Mutating a minibinder against a DUF669 domain-containing protein from Aerococcaceae

Target sequence: MQQVTANYDPKTNPSQAESIPPGEYDVVIEAVGHTVYESGYDAIAIKAKIVGGDHADRIELININVDPGNETYTKWPNLLNNAIRSMTQFIYATGLQLTDDDWEDQLTLGQAVGEALGKQCVLRITDTTSKKSGKTYRNYEFLAYDDMPAF

Starting binder sequence: QSDFSKKEKYRMLAFLANAYSNDAAAQLLFEVMKSDTSTETLEKMVEEMFSDIFEIFFGDDDDDQ

Here is the predicted structure of the unmutated complex.
């Protein structure tokens, strides 16, 4: 019997007592793969560990869902485009080369991006606060370290 | 029309808490699990949070920078 667990727990999801502040961080991918949470929400979960500076060794958890069947995208389809962009940034920044078949579903994609384990990139963390509600929403970008010339 | 089930609304809340690291969504998940939050209250808060996200990413043309 599966139970509702830590993925809905505020200590797990809002990230612990203190958030890593917004900024750009050098990170190593400490874990990556497909995860199914107790609600049935599933994502490619990425644990990015900061490798220097004031927040070294802290881990940010990034969750990306690119399933067009997710009920959120039924109502807000433009959010899917943002999720695909984020996943594409991650793939590029970690030096992976995927095929169209790797995008067939979240399980297949999660297996394909497992090769990002141990790779390093820049993680940009952005917080935006709604003027209407006062609520803050965090967004992530993955950036490659360099513009390595093609040969 | 927004005819999502209570279970779908929980998944939407989980989406907010996990995809956008949103403390309000995570706190709401915690409170819903501890108390009898009404379906109307849950739907209202989910709709507000997704409206916030939509405005942030696809908001008014006047805010186009």
């Amino acid at each position: 019997m599966q139970q509702v667990t830590a993925n809905y727990d505020p200590k797990t999801n809002p990230s612990q007592a203190e958030s890593i502040p917004p900024g750009e961080y050098d990170v190593v991918i400490e874990a990556v793969g497909h995860t199914v949470y107790e609600s049935g929400y599933d994502a490619i979960a990425i644990k990015a560990k900061i490798v220097g500076g004031d927040h070294a060794d802290r881990i940010e958890l990034i969750n990306i869902n690119v399933d067009p069947g997710n009920e959120t995208y039924t109502k807000w389809p433009n959010l899917l485009n943002n999720a695909i962009r984020s996943m594409t940034q991650f793939i590029y920044a970690t030096g992976l080369q995927l095929t169209d078949d790797d995008w067939e579903d979240q399980l297949t994609l999660g297996q394909a991006v497992g090769e990002a384990l141990g790779k390093q990139c820049v993680l940009r963390i952005t917080d935006t606060t709604s003027k209407k509600s006062g609520k803050t929403y965090r967004n992530y970008e993955f950036l490659a370290y360099d513009d390595m010339p093609a040969f | 029309q927004s005819d999502f089930s209570k279970k779908e609304k929980y998944r939407m809340l989980a989406f907010l808490a996990n995809a956008y690291s949103n403390d309000a969504a995570a706190q709401l998940l915690f409170e819903v699990m501890k108390s009898d939050t009404s379906t109307e209250t849950l739907e209202k808060m989910v709709e507000e949070m997704f409206s916030d996200i939509f405005e942030i990413f696809f908001g008014d043309d006047d805010d186009d920078q």

All structures here are computer models, and every verdict on binding is a prediction drawn from them, not a measurement.

1. Problem: Each candidate is compared with the reference, the best design so far, initially the starting binder. Its Ala14 rests on target Tyr41, while Ala19 only grazes Tyr41, Asn63, Arg138 and Tyr140. What happens with serine in place of Ala14 and isoleucine in place of Ala19? Solution: The pair is predicted to be neutral and is not kept. Ser14 still meets Tyr41. Ile19 reaches target Asn63 as binder Asn18 loses it, so one contact may simply replace another.

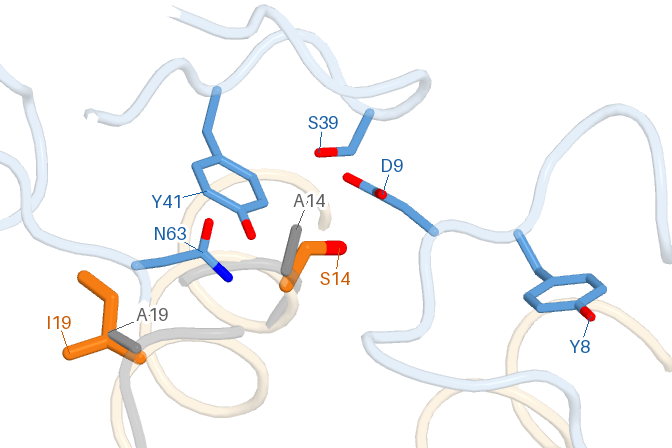
Serine at 14 and isoleucine at 19 near target Tyr41 and Asn63, with old side chains gray, new ones orange and target residues blue. Throughout, dashed lines are the polar contacts of just the one model drawn; only those that persist from model to model count as bonds in the text.

2. Problem: Binder Glu48 lies against target Ser133 and forms a salt bridge with Lys135. What does aspartate in place of Glu48 do? Solution: Predicted affinity is essentially unchanged, and the reference stays. The shorter acid makes no lasting contact with the target, which suggests that this salt bridge contributes little.

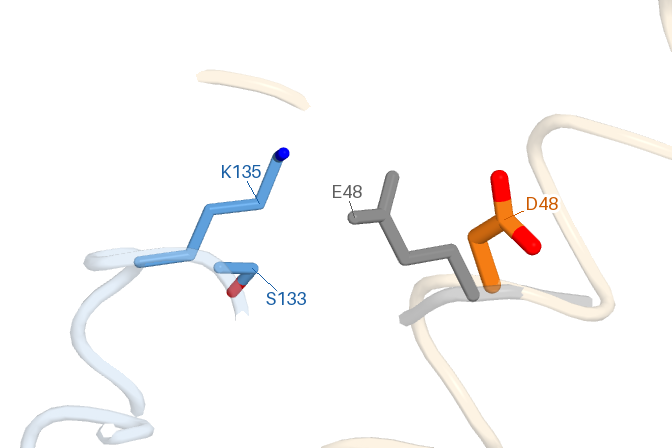
Aspartate in place of Glu48, with target Ser133 and Lys135.

3. Problem: Phe4, in the binder's opening loop, lies against target Glu71 and Lys75. How does tryptophan in place of Phe4 fare? Solution: It is predicted to impair binding and is dropped. No reliable bound structure emerges, so it is only an inference that the larger ring fits poorly against this target helix.

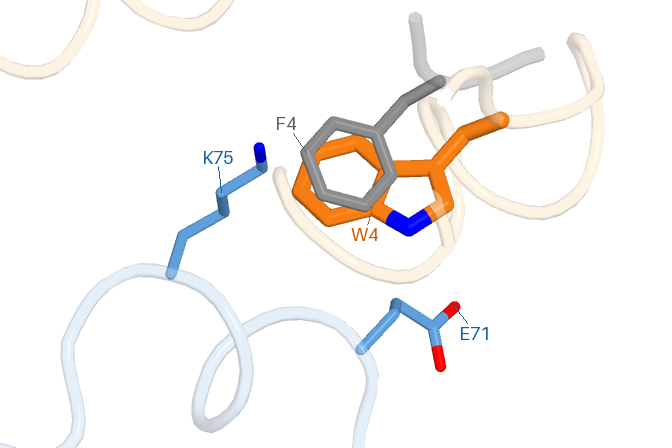
Tryptophan in place of Phe4, with target Glu71 and Lys75.

4. Problem: Binder Asn22, in a loop, hydrogen-bonds to the backbone of target Thr136 and touches Tyr137. Ile56, in the binder's third helix, contacts target Thr128 and Tyr137. What follows from arginine in place of Asn22 and tryptophan in place of Ile56? Solution: Predicted affinity falls, and neither is kept. The placement of the binder becomes uncertain. Both side chains are bulkier and could crowd Tyr137, but their effects cannot be separated.

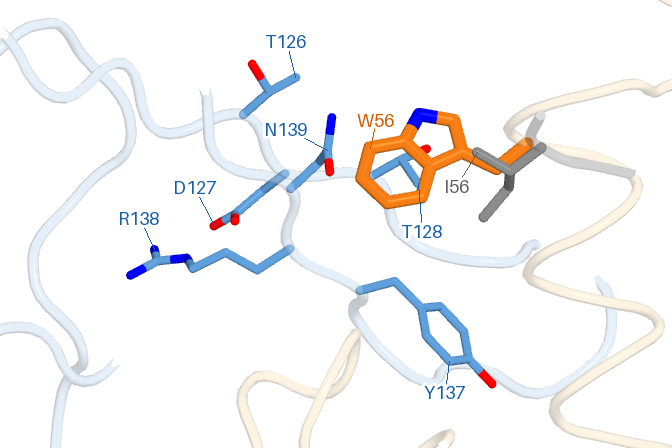
Tryptophan in place of Ile56, with target Thr128, Tyr137 and Asn139.

5. Problem: Binder Tyr20 and Ile53 both press on target Tyr137, and Tyr20 also makes a backbone-to-backbone hydrogen bond with target Arg138. What about valine in place of Tyr20 and threonine in place of Ile53? Solution: The pair is predicted to be strongly deleterious and is discarded. The model finds no convincing complex. Both mutations remove nonpolar surface that covered Tyr137, a plausible cause, though either could dominate.

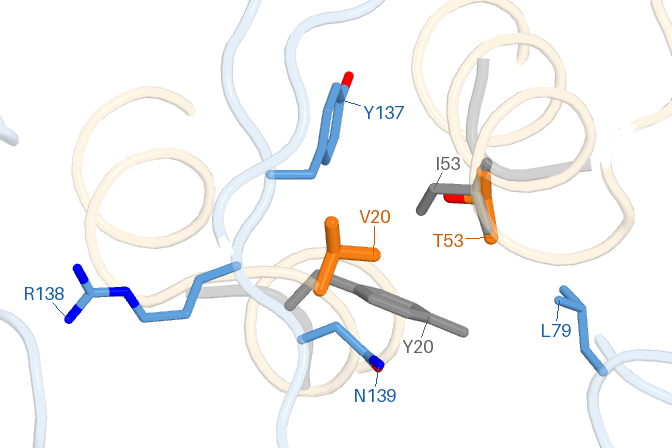
Valine at 20 and threonine at 53, with target Leu79, Tyr137 and Arg138.

6. Problem: Binder Gln27 has no stable target contact, whereas Asp52, in the third helix, hydrogen-bonds to target Ser130, Ser133 and Tyr137. What is the effect of serine in place of Gln27 and asparagine in place of Asp52? Solution: Predicted affinity falls sharply, so the reference stands. The binding mode is unresolved. Asn52 is the likelier culprit, since a neutral amide accepts hydrogen bonds from clustered hydroxyls less well than a carboxylate does.

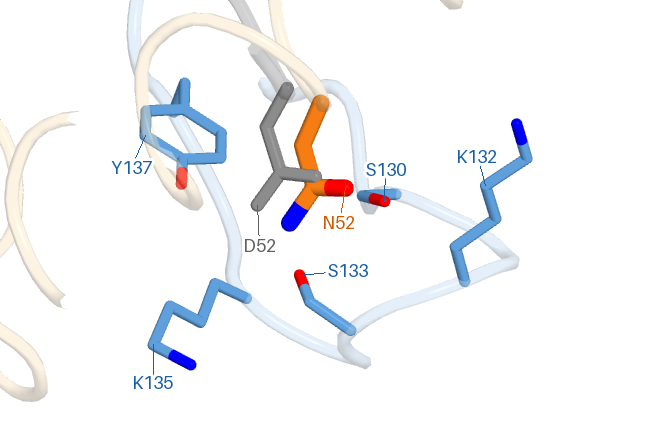
Asparagine in place of Asp52, overlaid on the reference pose near target Ser130, Ser133 and Tyr137.

7. Problem: Met49, in the binder's third helix, leans on target Lys135. What does phenylalanine in place of Met49 bring? Solution: It is predicted to improve binding, and this candidate becomes the reference. Phe49 keeps Lys135 and adds both packing and a backbone hydrogen bond with target Tyr137. The flat ring probably covers these neighbors better than methionine does, even though binder Glu48 loses its salt bridge.

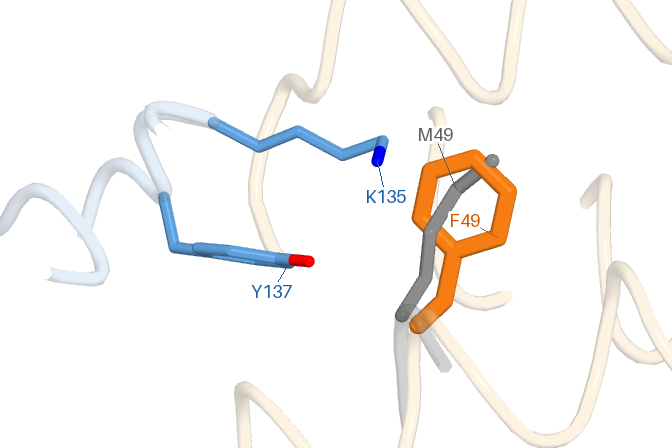
Phenylalanine in place of Met49, with target Lys135 and Tyr137.

8. Problem: Asp60, in the binder's acidic tail, makes no persistent target contact. Does isoleucine in place of Asp60 matter? Solution: The mutation is predicted to be beneficial and is carried forward. Ile60 also stays clear of the target, so its own contacts explain nothing. The effect may be indirect, as binder Phe54 now meets target Leu79, Phe57 meets Tyr137, and Asp62 forms a salt bridge with Lys132.

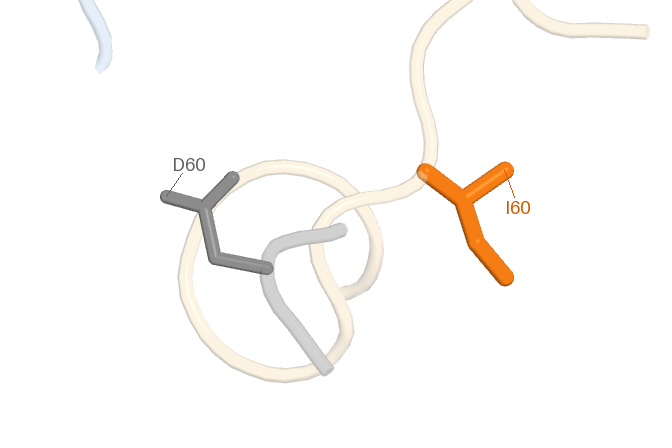
Isoleucine in place of Asp60, with the two binders overlaid on the candidate's pose and no target residue near enough to draw.

9. Problem: Glu8, in the binder's first helix, touches the like-charged target Glu71, and binder Asp52 bonds to target Ser130, Ser133 and Tyr137. How do valine in place of Glu8 and asparagine in place of Asp52 fare? Solution: They are predicted to impair binding severely and are set aside. No dependable complex results. Any relief of charge repulsion is hidden, and a second steep drop with Asn52 strengthens the inference that the carboxylate matters.

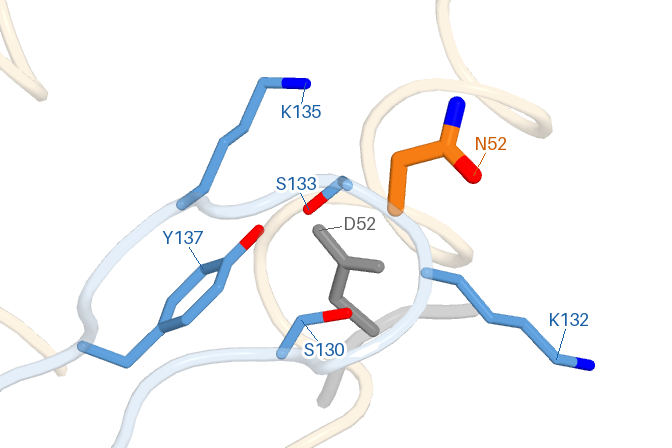
Asparagine in place of Asp52, laid onto the reference pose beside target Ser130, Ser133 and Tyr137.

10. Problem: Phe50, in the binder's third helix, sits against target Thr72, Trp76 and Leu79. What happens with leucine in place of Phe50? Solution: Predicted affinity drops steeply, and Phe50 stays. Leucine reaches only Trp76, and the salt bridge from binder Glu47 to target Lys75 disappears. This largely nonpolar patch seems to need the breadth of a ring, beyond hydrophobicity alone.

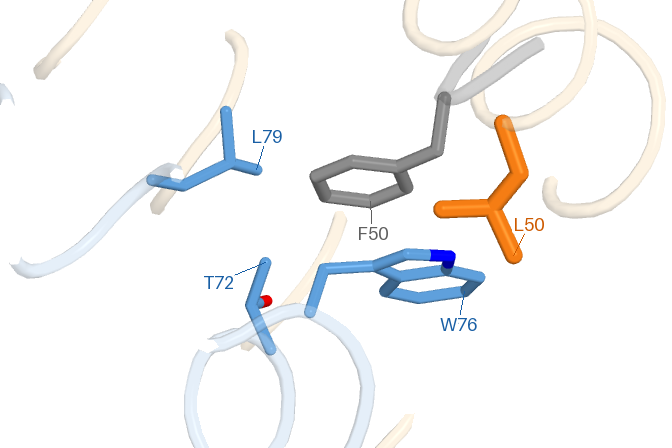
Leucine in place of Phe50, with target Thr72, Trp76 and Leu79.

11. Problem: Asp62, in the binder's tail, forms a salt bridge with target Lys132. What does tyrosine in place of Asp62 do? Solution: It is predicted to be deleterious and is not adopted. Tyr62 finds no regular partner, and binder Glu55 loses a hydrogen bond to target Ser130. Removing negative charge may loosen the hold on this lysine-rich stretch of the target.

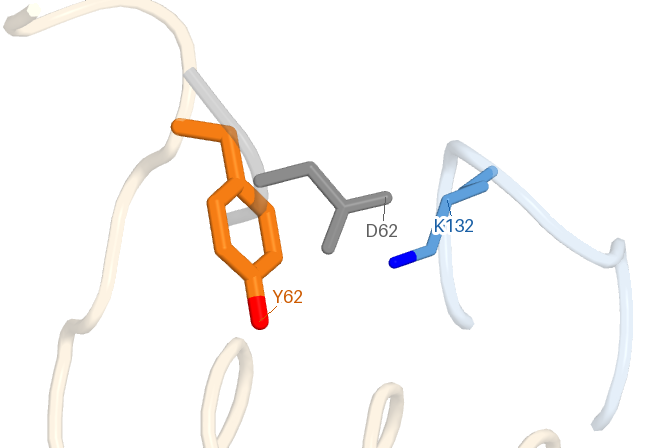
Tyrosine in place of Asp62, with target Lys132.

12. Problem: Binder Phe49 covers target Lys135 and Tyr137, while Phe58, at the end of the third helix, contacts target Asn78 and Leu79. What comes of methionine in place of Phe49 and alanine in place of Phe58? Solution: A large fall in predicted affinity rules the pair out. Met49 retains both partners, but Ala58 loses its own, and binder Phe54 leaves Leu79. Uncovering Leu79 probably adds to the cost of undoing candidate 7, though the shares are unknown.

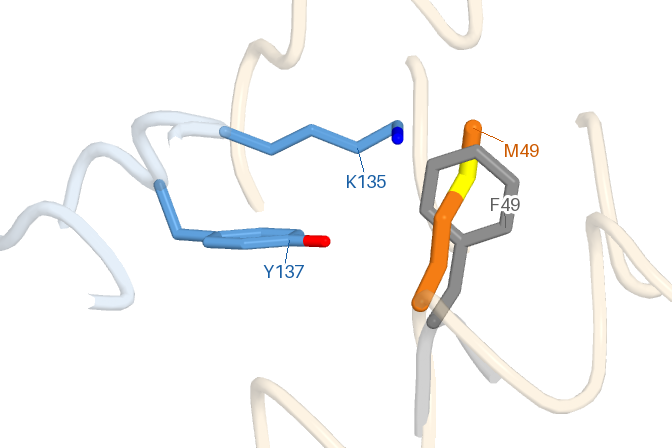
Methionine in place of Phe49, with target Lys135 and Tyr137.

13. Problem: Ala19, at the end of the binder's first helix, only brushes target Tyr41, Asn63, Arg138 and Tyr140. What about glutamine in place of Ala19? Solution: The mutation is predicted to be neutral, and the reference holds. Gln19 hydrogen-bonds to target Tyr41, Tyr73 and the Asn65 backbone, and rests against Ile64 and Asn65. The cost of stripping water from its amide, or the loss of binder Asp62's salt bridge, may offset these gains.

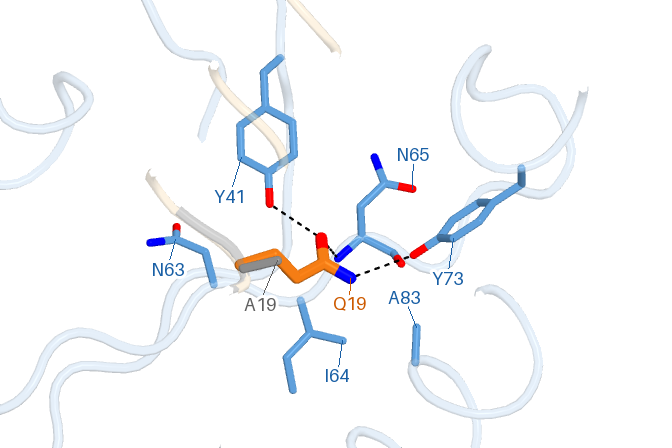
Glutamine in place of Ala19, with target Tyr41, Ile64, Asn65 and Tyr73.

14. Problem: Met12, in the binder's first helix, nestles against target Glu71 and Trp76. How does aspartate in place of Met12 fare? Solution: It is predicted to be highly deleterious and is rejected. The model cannot place the binder reliably. A short acid would likely give up the nonpolar contact with Trp76 while repelling Glu71.

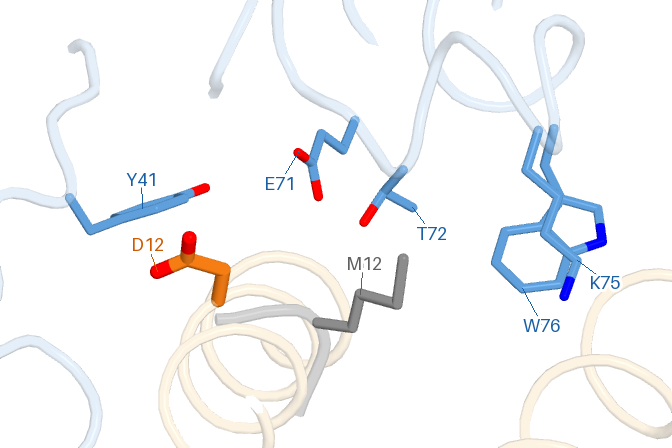
Aspartate in place of Met12, with target Glu71, Lys75 and Trp76.

15. Problem: Binder Arg11 lies along target Ser39, Gly40 and Tyr41 and forms a salt bridge with Glu71. Binder Asp52 bonds to target Ser130, Ser133 and Tyr137. What follows from leucine in place of Arg11 and glutamate in place of Asp52? Solution: Predicted affinity falls far below that of the reference, which stays. No trustworthy arrangement emerges. Leucine cannot form the salt bridge, and glutamate may overshoot the hydroxyls, so either could be responsible.

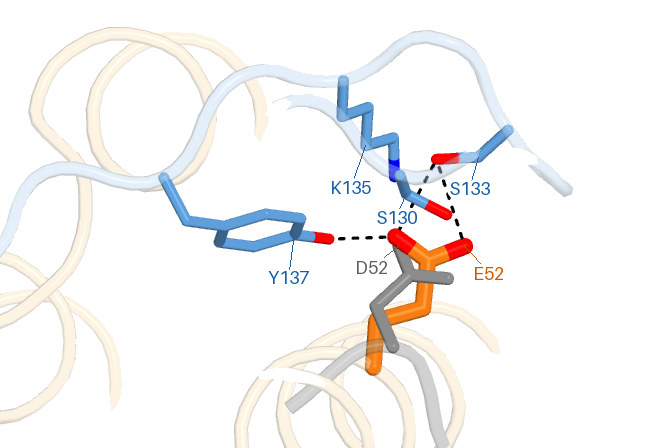
Glutamate in place of Asp52, with target Ser130, Ser133 and Tyr137.

16. Problem: Binder Asn18 contacts target Tyr37, Tyr41 and Asn63, while Leu29, in the second helix, has no consistent partner. What do leucine in place of Asn18 and phenylalanine in place of Leu29 do? Solution: Predicted affinity holds about level, and neither is retained. Leu18 keeps the same three neighbors, and Phe29 reaches target Ser39. Position 18 appears to accept polar or nonpolar side chains of similar size.

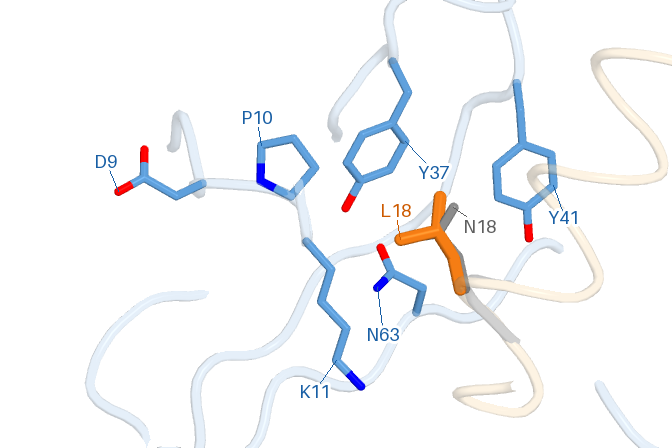
Leucine in place of Asn18, with target Tyr37, Tyr41 and Asn63.

17. Problem: Binder Ala19 scarcely reaches the target, and Asn22 touches target Tyr137 and bonds to the Thr136 backbone. What happens with glutamine in place of Ala19 and serine in place of Asn22? Solution: Together they are predicted to improve binding, and both enter the reference. Gln19 makes the same bonds as in candidate 13, while Ser22 keeps only the Tyr137 contact. Binder Phe54 gains target Asn78, and the Asp62 salt bridge goes, so that bridge seems dispensable. Since Gln19 alone is predicted to be neutral, the gain presumably comes from the smaller Ser22 or from the combination.

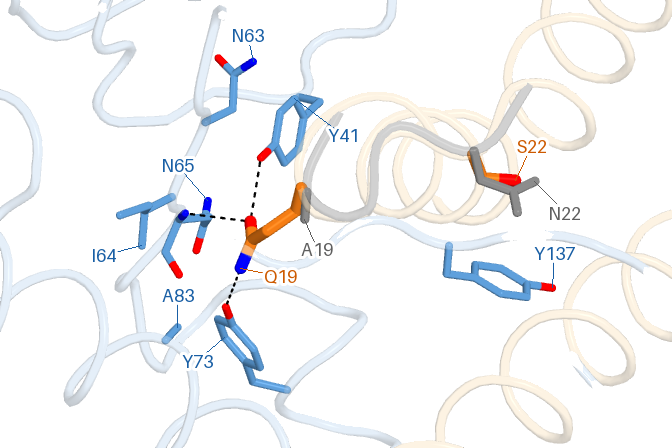
Glutamine at 19 and serine at 22, with target Tyr41, Asn65, Tyr73 and Tyr137.

18. Problem: Binder Ile56 rests on target Thr128, Ser130 and Tyr137. What is the effect of valine in place of Ile56? Solution: It is predicted to be neutral, so Ile56 remains. Valine keeps Thr128 and Ser130 but loses Tyr137, which binder Phe57 now touches, perhaps compensating for the missing carbon.

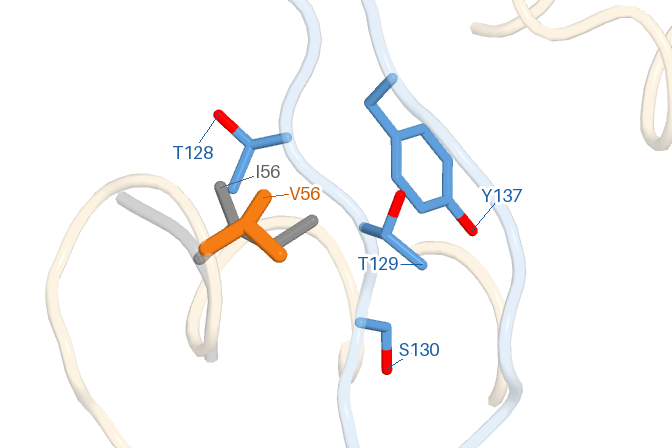
Valine in place of Ile56, with target Thr128, Ser130 and Tyr137.

19. Problem: Neither binder Ser5 nor Gln27 has a lasting target contact. What about threonine in place of Ser5 and lysine in place of Gln27? Solution: Predicted affinity barely moves, and the reference is unchanged. Neither new side chain engages the target, and the few contacts lost elsewhere seem to matter little.

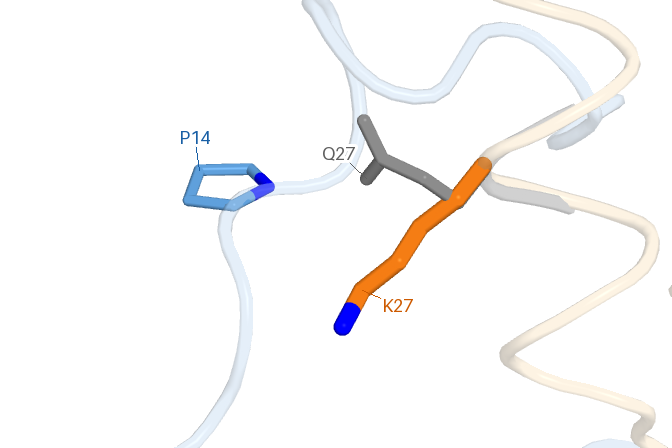
Lysine in place of Gln27, with target Pro14.

The best design overall is candidate 17, which carries Gln19, Ser22, Phe49 and Ile60 and is predicted to bind far better than the starting binder.

Final binder sequence: QSDFSKKEKYRMLAFLANQYSSDAAAQLLFEVMKSDTSTETLEKMVEEFFSDIFEIFFGIDDDDQ

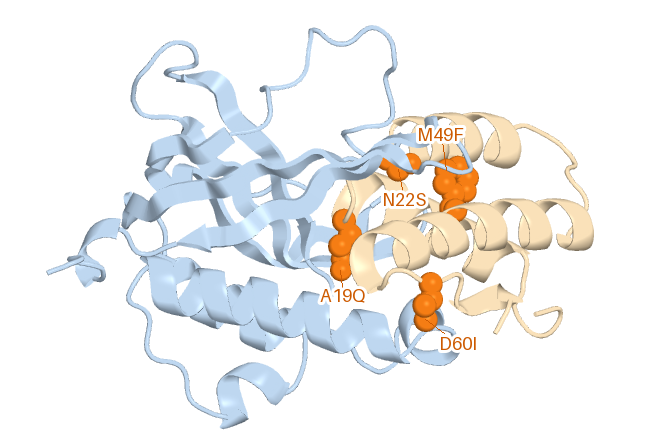
The whole final complex, with the target pale blue, the binder pale orange and side chains that differ from the start as orange spheres.

Against the target surface from Glu71 to Leu79, the predictions favor large nonpolar side chains: phenylalanine at binder positions 4 and 50, methionine at 12, and probably phenylalanine at 58. Around target Tyr137, they favor phenylalanine at 49, with Tyr20, Ile53 and isoleucine or valine at 56 completing the cover.

The favored polar partners are binder Asp52 for the hydroxyls of target Ser130, Ser133 and Tyr137, and Arg11 for target Glu71, although neither is mutated alone. Gln19, reaching target Tyr41 and Tyr73, is favored when paired with Ser22. In the binder's tail, isoleucine is preferred to aspartate at 60, and aspartate to tyrosine at 62.

The predictions argue against an acid at binder position 12, leucine at 50 and tryptophan at 4. On the weaker evidence of paired mutations, they also disfavor replacing Asp52, adding bulk at 22 and 56, and shrinking 20, 53 and 58. Binder positions 5, 14, 18, 27, 29 and 48 appear tolerant of the changes tried.